User: Here is the target, a Streptomyces peptidoglycan endopeptidase: MGLPENDPSESDPPMKKDPKKEAPKSRAKPVVAFARAQLGKPYVWGGTGPRGYDCSGLVMRAWEKAGVQLPRTTWGQVKAGRATTRGKLVPGDLIISNNGGHVQLYIGDGKVIHAPGKGRTVTTAPLPDPSGVDSYRHITP

And here is the starting 71-residue minibinder: SNNENLSPEQIERKLKLYIKLYYELKKEIKDMRDNGKLKTEEDREMFRQMKEYLKMLEAEIIRLLRKRAAQ

Modelled complex:
Amino acid sequence: MGLPENDPSESDPPMKKDPKKEAPKSRAKPVVAFARAQLGKPYVWGGTGPRGYDCSGLVMRAWEKAGVQLPRTTWGQVKAGRATTRGKLVPGDLIISNNGGHVQLYIGDGKVIHAPGKGRTVTTAPLPDPSGVDSYRHITP
Amino acid sequence: SNNENLSPEQIERKLKLYIKLYYELKKEIKDMRDNGKLKTEEDREMFRQMKEYLKMLEAEIIRLLRKRAAQ
Repeated sequence: MGLPENDPSESDPPMKKDPKKEAPKSRAKPVVAFARAQLGKPYVWGGTGPRGYDCSGLVMRAWEKAGVQLPRTTWGQVKAGRATTRGKLVPGDLIISNNGGHVQLYIGDGKVIHAPGKGRTVTTAPLPDPSGVDSYRHITP
Repeated sequence: SNNENLSPEQIERKLKLYIKLYYELKKEIKDMRDNGKLKTEEDREMFRQMKEYLKMLEAEIIRLLRKRAAQ
């Protein structure tokens, strides 16, 4: 489920050199911080907070903290940003699974935060089994 | 828009899932309305968001049904 996105029409001549630096500011820090603050809140289907969330509502509200408006639904979010791979996940990336039925937010160290389903609460979990993943999405502010 | 190449099997799996979710969400909306779960402004906003999500889910189900019929 890849998304052709970039415009390759730019030809960019070589630049001088760059000082190495610039660790990119983590634009996902407020996203992950928001998601962590929601731990323990109940799953509420259709919910977008603040008292309870469904899976895509949690992710949508988290990315609002970085100024990004994601689609409300998993079938919209599966097209958001750019495709990435499991080996290139960075915090803030989305994992879409179960035929578009679920989304989780990657938080680093092989872990996600998500609202997992009715009767449960927002929680951390390991990355899901790759066989159930539809798409990995990299979101940029 | 959508990736245009959903297989018939992917369409069927999505339809089964989304129809199930639709009825479950309808039931939760009814429960909130009938059992006094709309007491705060936050509750009422959540209820409104749930109803909007139900409409989006219905629209996606209809879209998938049309894709199935076009195969």

Where do they meet?

Expert: The binder's first helix lies against the target's Trp45, Trp75 and Asn99. Its second helix runs past target Val44, Gly46, Arg51 and the Arg72 to Trp75 stretch. All structures here are computed, so every binding effect is a prediction, not a measurement.

User: With the starting design as the current lead, is the M56F/E60L mutant a tighter or a looser binder?

Expert: Much looser, by prediction. In the second helix, Met56 packs against target Arg72 and Thr73, and Glu60 against Trp75. The mutant has no reliable pose, and neither mutation can be blamed individually.

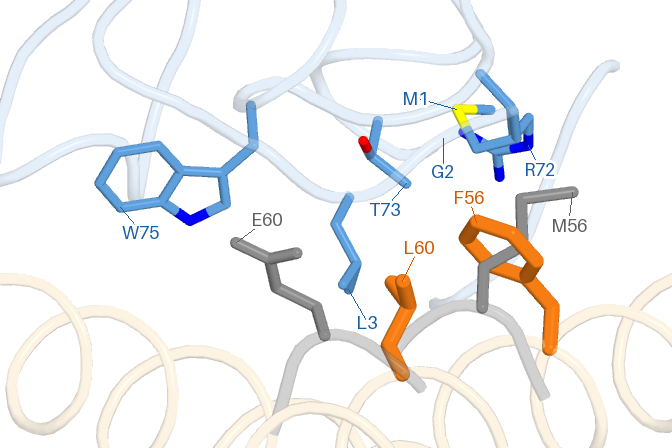
M56F/E60L near target Arg72, Thr73 and Trp75, with old side chains gray, new ones orange and target residues blue. These views use one predicted model apiece and draw its polar contacts as dashes; the text follows the consensus of the predictions, so the two can differ.

User: Is D43R likely to hurt the interaction?

Expert: Yes, it likely does. Binder Asp43 forms a salt bridge with target Arg51. Arginine would put like charges together, which may explain why no dependable pose emerges.

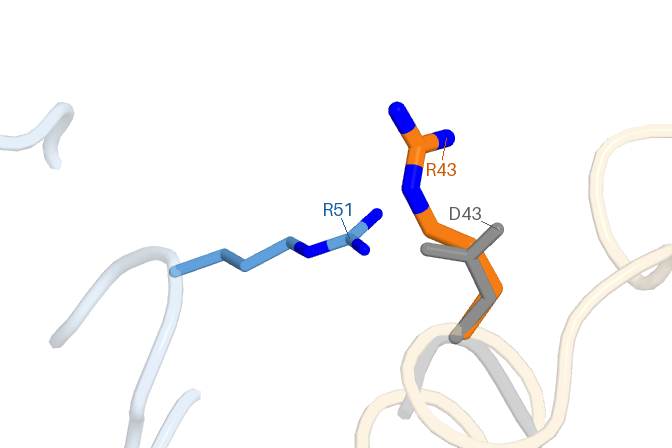
D43R, overlaid on the earlier pose, beside target Arg51.

User: Would E60R disrupt binding?

Expert: Yes, predicted binding is badly disrupted. Binder Glu60 rests on target Trp75, whereas the arginine mutant cannot be placed with confidence. A long, positive side chain may fit poorly there.

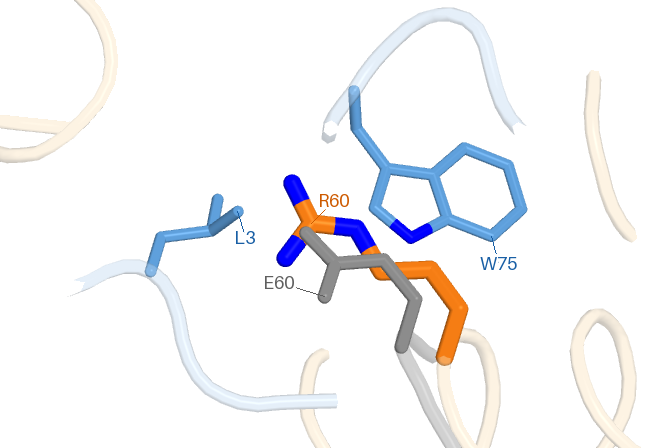
E60R with target Leu3 and Trp75.

User: Does M46E bind more tightly or more loosely?

Expert: More tightly in the model, so it becomes the current lead. Like methionine, binder Glu46 touches target Val44, but it adds a salt bridge to Arg51, the likely source of the gain. Binder Gln49 also picks up a hydrogen bond to the target's Gly49 backbone, though a little packing is lost elsewhere.

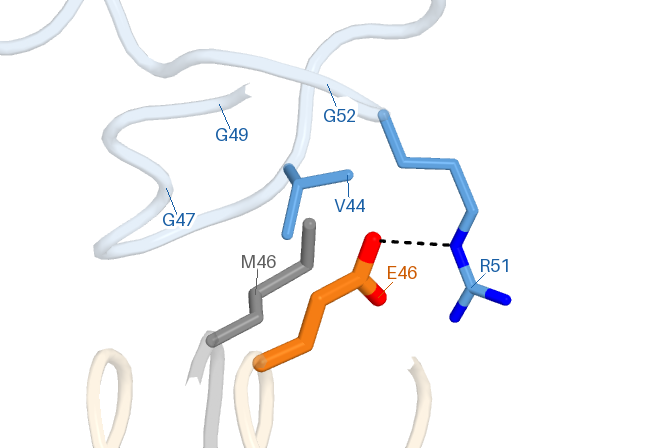
M46E with target Val44, Gly49 and Arg51.

User: Should I expect L57I/E60V to hurt?

Expert: No, it should actually help, and both mutations carry forward. Both old side chains lie against target Trp75. Val60 keeps that contact, while Ile57 only grazes Thr73. Binder Asn3 and Leu6 now reach Trp75 too, although Leu25 leaves Trp45. Compact, branched side chains may let the binder settle around Trp75, but their contributions cannot be separated.

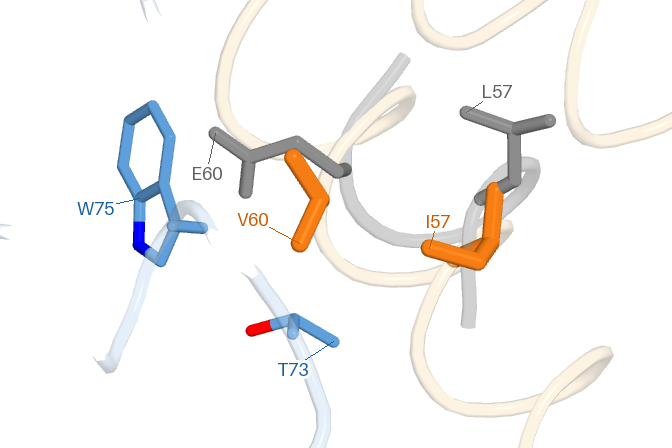
L57I/E60V with target Thr73 and Trp75.

User: Would D43F disrupt binding?

Expert: Yes, severely, according to the prediction. In the current lead, binder Asp43 has no stable target contact, while phenylalanine packs against Arg51, so an added contact is no guarantee of improvement. Both substitutions here remove negative charge near that arginine, which may matter even without a steady salt bridge.

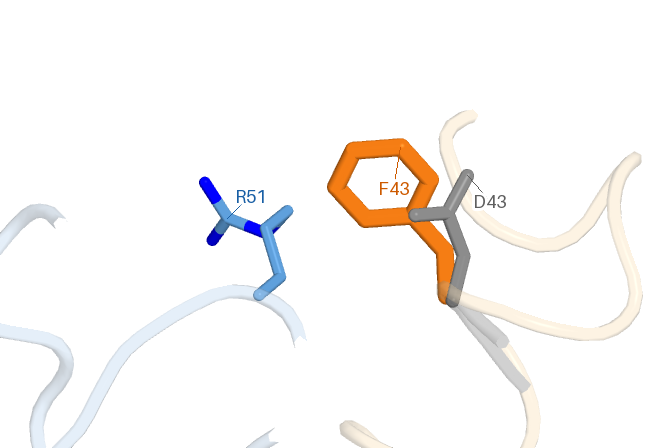
D43F beside target Arg51, with the old binder overlaid on the new pose.

User: Is Y53F tighter or looser than the current lead?

Expert: It is predicted to be looser. Either ring at binder position 53 sits against target Gly46, Arg72 and Thr73, but the mutant loses contacts from Leu6 to target Trp75 and from Met56 to Thr73. The tyrosine hydroxyl may help seat the helix.

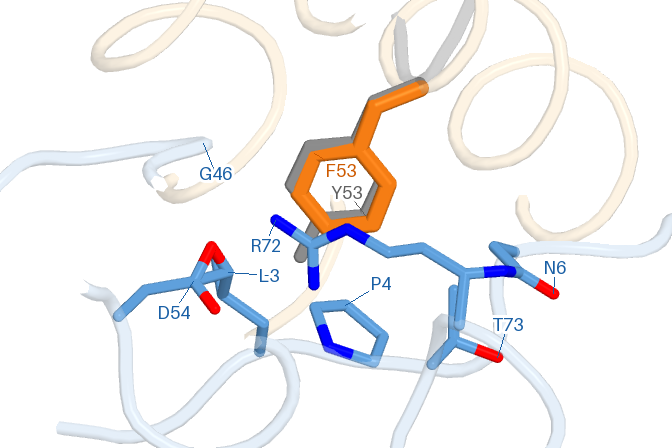
Y53F with target Gly46, Asp54, Arg72 and Thr73, the old binder overlaid on the new pose.

User: Is R63Y/L64F likely to harm the interaction?

Expert: Yes, it likely does considerable harm. Binder Arg63 only brushes target Trp75, while Leu64 packs against it. Both new rings contact Trp75, but binder Asn3 and Leu6 lose their hold there, and Leu17 leaves Asn99. The added bulk may displace the binder's N-terminal end.

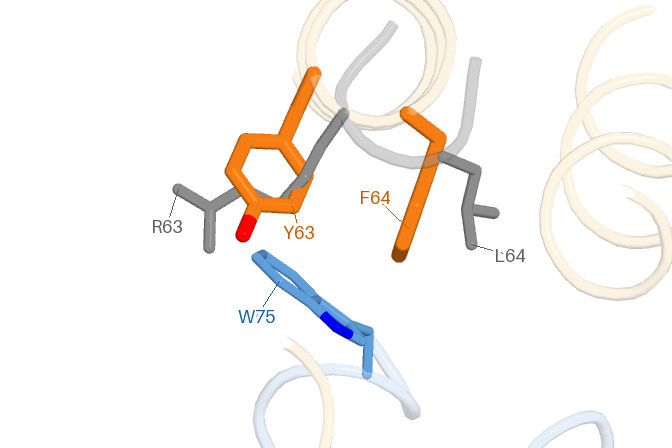
R63Y/L64F around target Trp75.

User: Does L6D/R63D disrupt binding?

Expert: Yes, the computed loss is large. Leu6, in a binder loop, lies on target Trp75, whereas Asp6 finds no lasting partner. Position 63 stays marginal. The pose shifts, and binder Arg13 and Lys14 let go of target Asn99. Lost hydrophobic cover on Trp75 is a plausible cause, though the mutations are not tested separately.

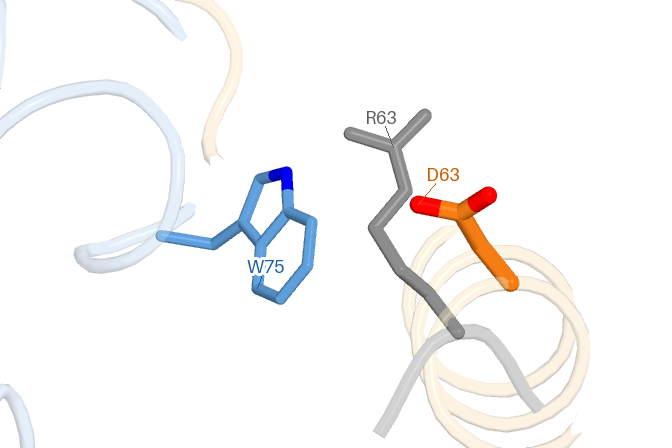
R63D, from the double mutant, near target Trp75.

User: Is E28S a tighter or a looser binder?

Expert: Far looser, as modelled. Glu28, in the binder's first helix, touches target Val44 and forms a salt bridge with Lys118. Serine merely skims Trp45, and probably lacks both the reach and the charge to replace it.

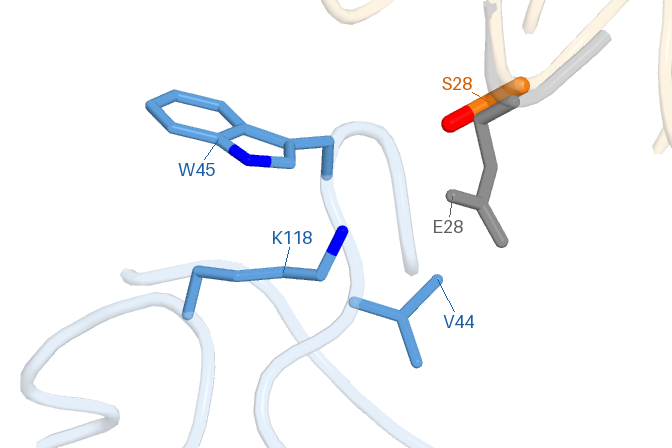
E28S with target Val44, Trp45 and Lys118.

User: Is M50F likely to hurt?

Expert: Yes, probably a great deal. Binder Met50 lies against target Gly46, and the mutant yields no trustworthy pose. Packing on glycine means approaching the backbone closely, which may suit a flexible chain better than a rigid ring.

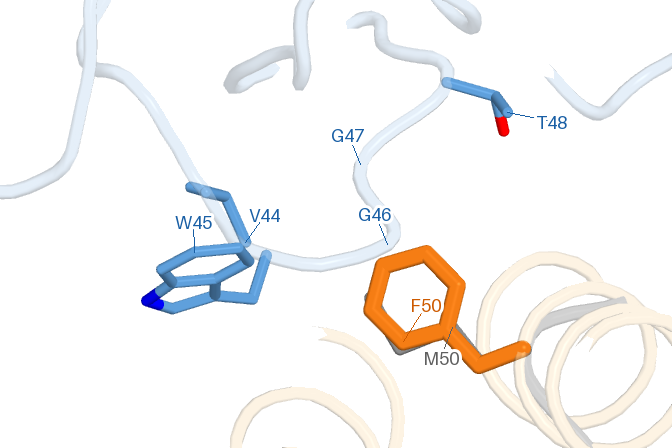
M50F, overlaid on the earlier pose, along target Val44 to Thr48.

User: Would L17F disrupt binding?

Expert: Yes, it weakens predicted binding. Leu17, in the binder's first helix, touches target Asn99, while phenylalanine contacts Gly101 instead. The larger ring may fit less well against this polar loop.

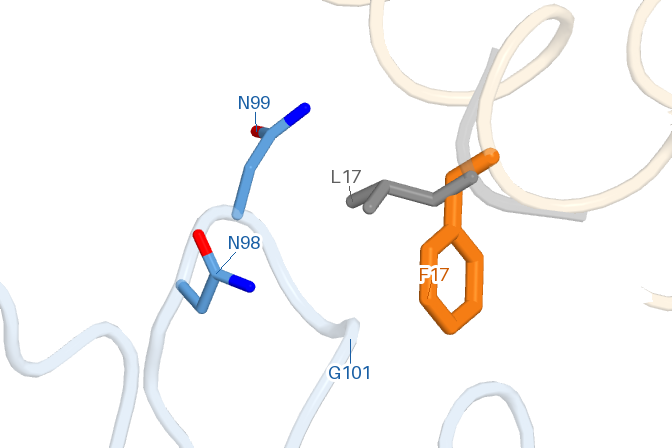
L17F with target Asn98, Asn99 and Gly101.

User: Does L17T come out tighter or looser?

Expert: Tighter, by prediction, making it the current lead. Where leucine only packs on target Asn99, threonine contacts Asn99 and Gly100 and hydrogen-bonds to the backbone of Asn98 and Asn99. A small polar side chain seems to match this exposed backbone. Binder Lys14 gives up its hydrogen bond to Asn99, but Leu25 and Glu28 gain contact with target Trp45.

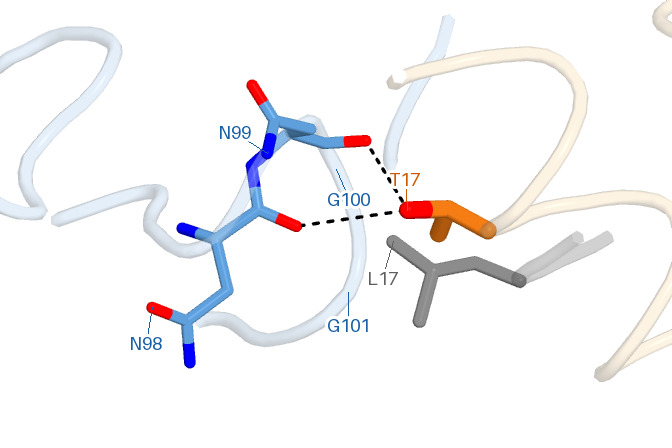
L17T with target Asn98, Asn99, Gly100 and Gly101.

User: Would E24K/I57V be likely to hurt the interaction?

Expert: Yes, it likely hurts. Binder position 24 touches target Trp45 either way. Ile57 now packs against target Thr73, which the shorter valine hardly reaches. Either that loosened contact or the charge reversal could be responsible.

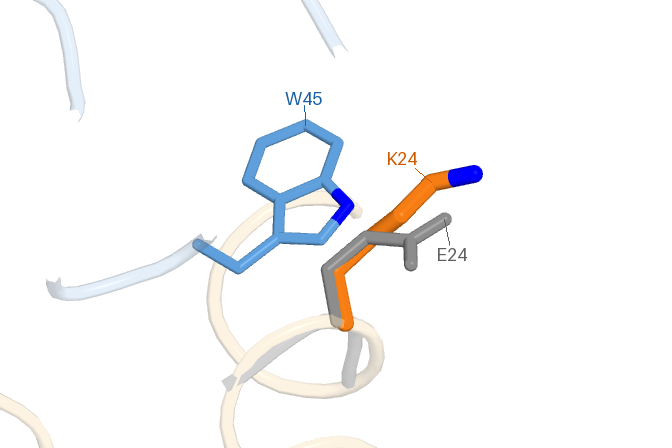
E24K, from the double mutant, beside target Trp45, with the old binder overlaid on the new pose.

User: Would L21M disrupt binding?

Expert: No, predicted binding looks about the same, and the current lead keeps leucine. Methionine preserves the packing on target Trp45 and also reaches Gly101, while binder Ile57 slips off Thr73. Either hydrophobic side chain appears adequate.

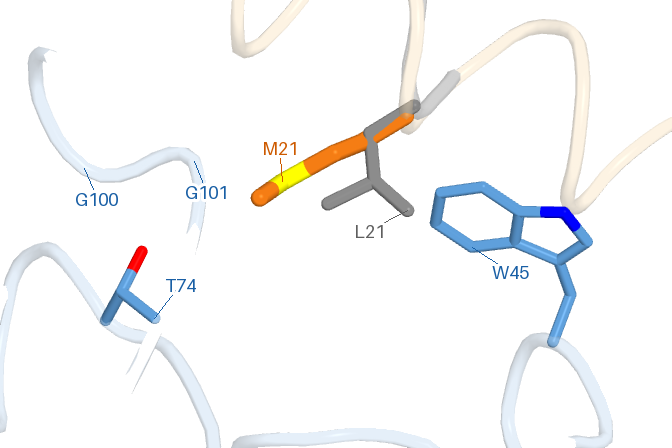
L21M with target Trp45 and Gly101, the old binder overlaid on the new pose.

User: Is L21R tighter or looser?

Expert: Much looser in the model. Unlike leucine or methionine, arginine makes only glancing contact with target Trp45. Binder Thr17 also loses Gly100, and Met50 moves from Gly46 to Trp45. A charged group seems a poor substitute for hydrophobic packing here.

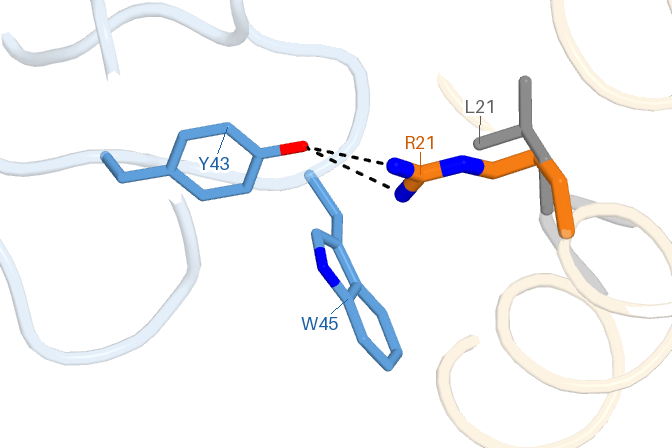
L21R with target Tyr43 and Trp45.

User: Is K14R/I57L likely to hurt?

Expert: Yes, a large loss is expected. Binder Lys14 packs on target Asn99, whereas arginine only brushes Trp75, Val78, Asn99 and Asp134. Leucine loses Ile57's contact with target Thr73, and binder Thr17 loses its hydrogen bond to Asn99. Both swaps are conservative, yet together they seem to unsettle the fit.

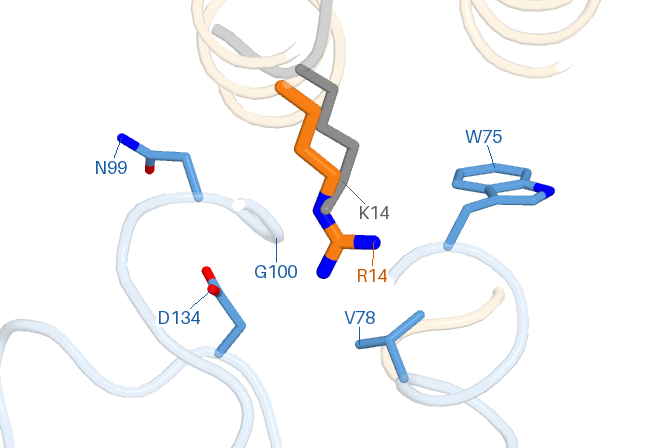
K14R, from the double mutant, with target Trp75, Val78, Asn99 and Asp134.

User: Would E28R disrupt binding?

Expert: Yes, predicted binding is weaker. Binder Glu28 rests on target Trp45. Arginine keeps that contact, touches Val44 and hydrogen-bonds to the Trp45 backbone, but binder Thr17 loses its Asn99 hydrogen bond and Gly100 contact. The local gain may come at the cost of the fit further along the helix.

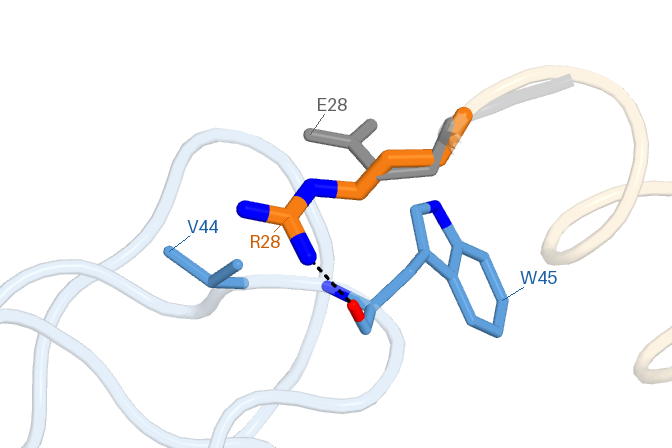
E28R with target Val44 and Trp45, the old binder overlaid on the new pose.

User: Which design is best overall?

Expert: The one carrying L17T/M46E/L57I/E60V. It is predicted to bind far better than the starting design, with a confidently modelled interface.

Its sequence is: SNNENLSPEQIERKLKTYIKLYYELKKEIKDMRDNGKLKTEEDREEFRQMKEYLKMIEAVIIRLLRKRAAQ

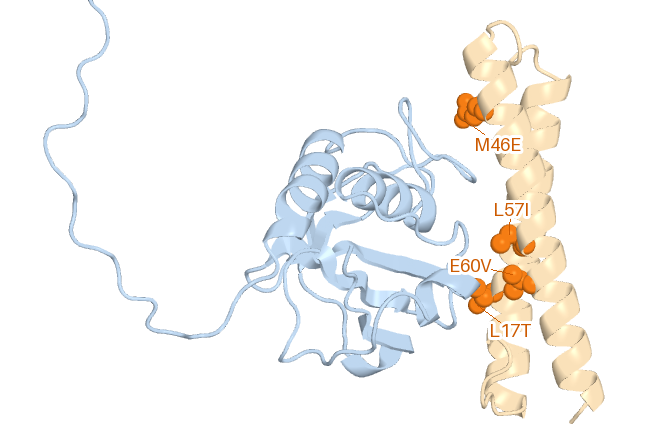
The final complex, with the target pale blue, the binder pale orange and side chains that differ from the start as orange spheres.

User: So what does this target want from a binder?

Expert: The predictions favor covering both target tryptophans. Trp45 takes leucine or methionine at binder position 21, flanked by Glu24, Leu25 and Glu28. Trp75 is surrounded by binder Leu6, Tyr18, Val60, Leu64 and Lys67.

Between them, the models favor flexible Met50 against target Gly46, Met56 and Ile57 against Thr73, and tyrosine at 53, whose hydroxyl can hydrogen-bond to target Ser56 in the final model. Polar partners matter too: a small hydrogen-bonding Thr17 for the target's Asn98 to Gly100 backbone, and acidic Glu46 and Asp43 near target Arg51.

The predictions argue against arginine at binder positions 21, 43 and 60, phenylalanine at 17, 43 and 50, paired aromatics at 63 and 64, and replacing Glu28 with serine or arginine. A new contact tends to pay off only when the rest of the interface stays well seated.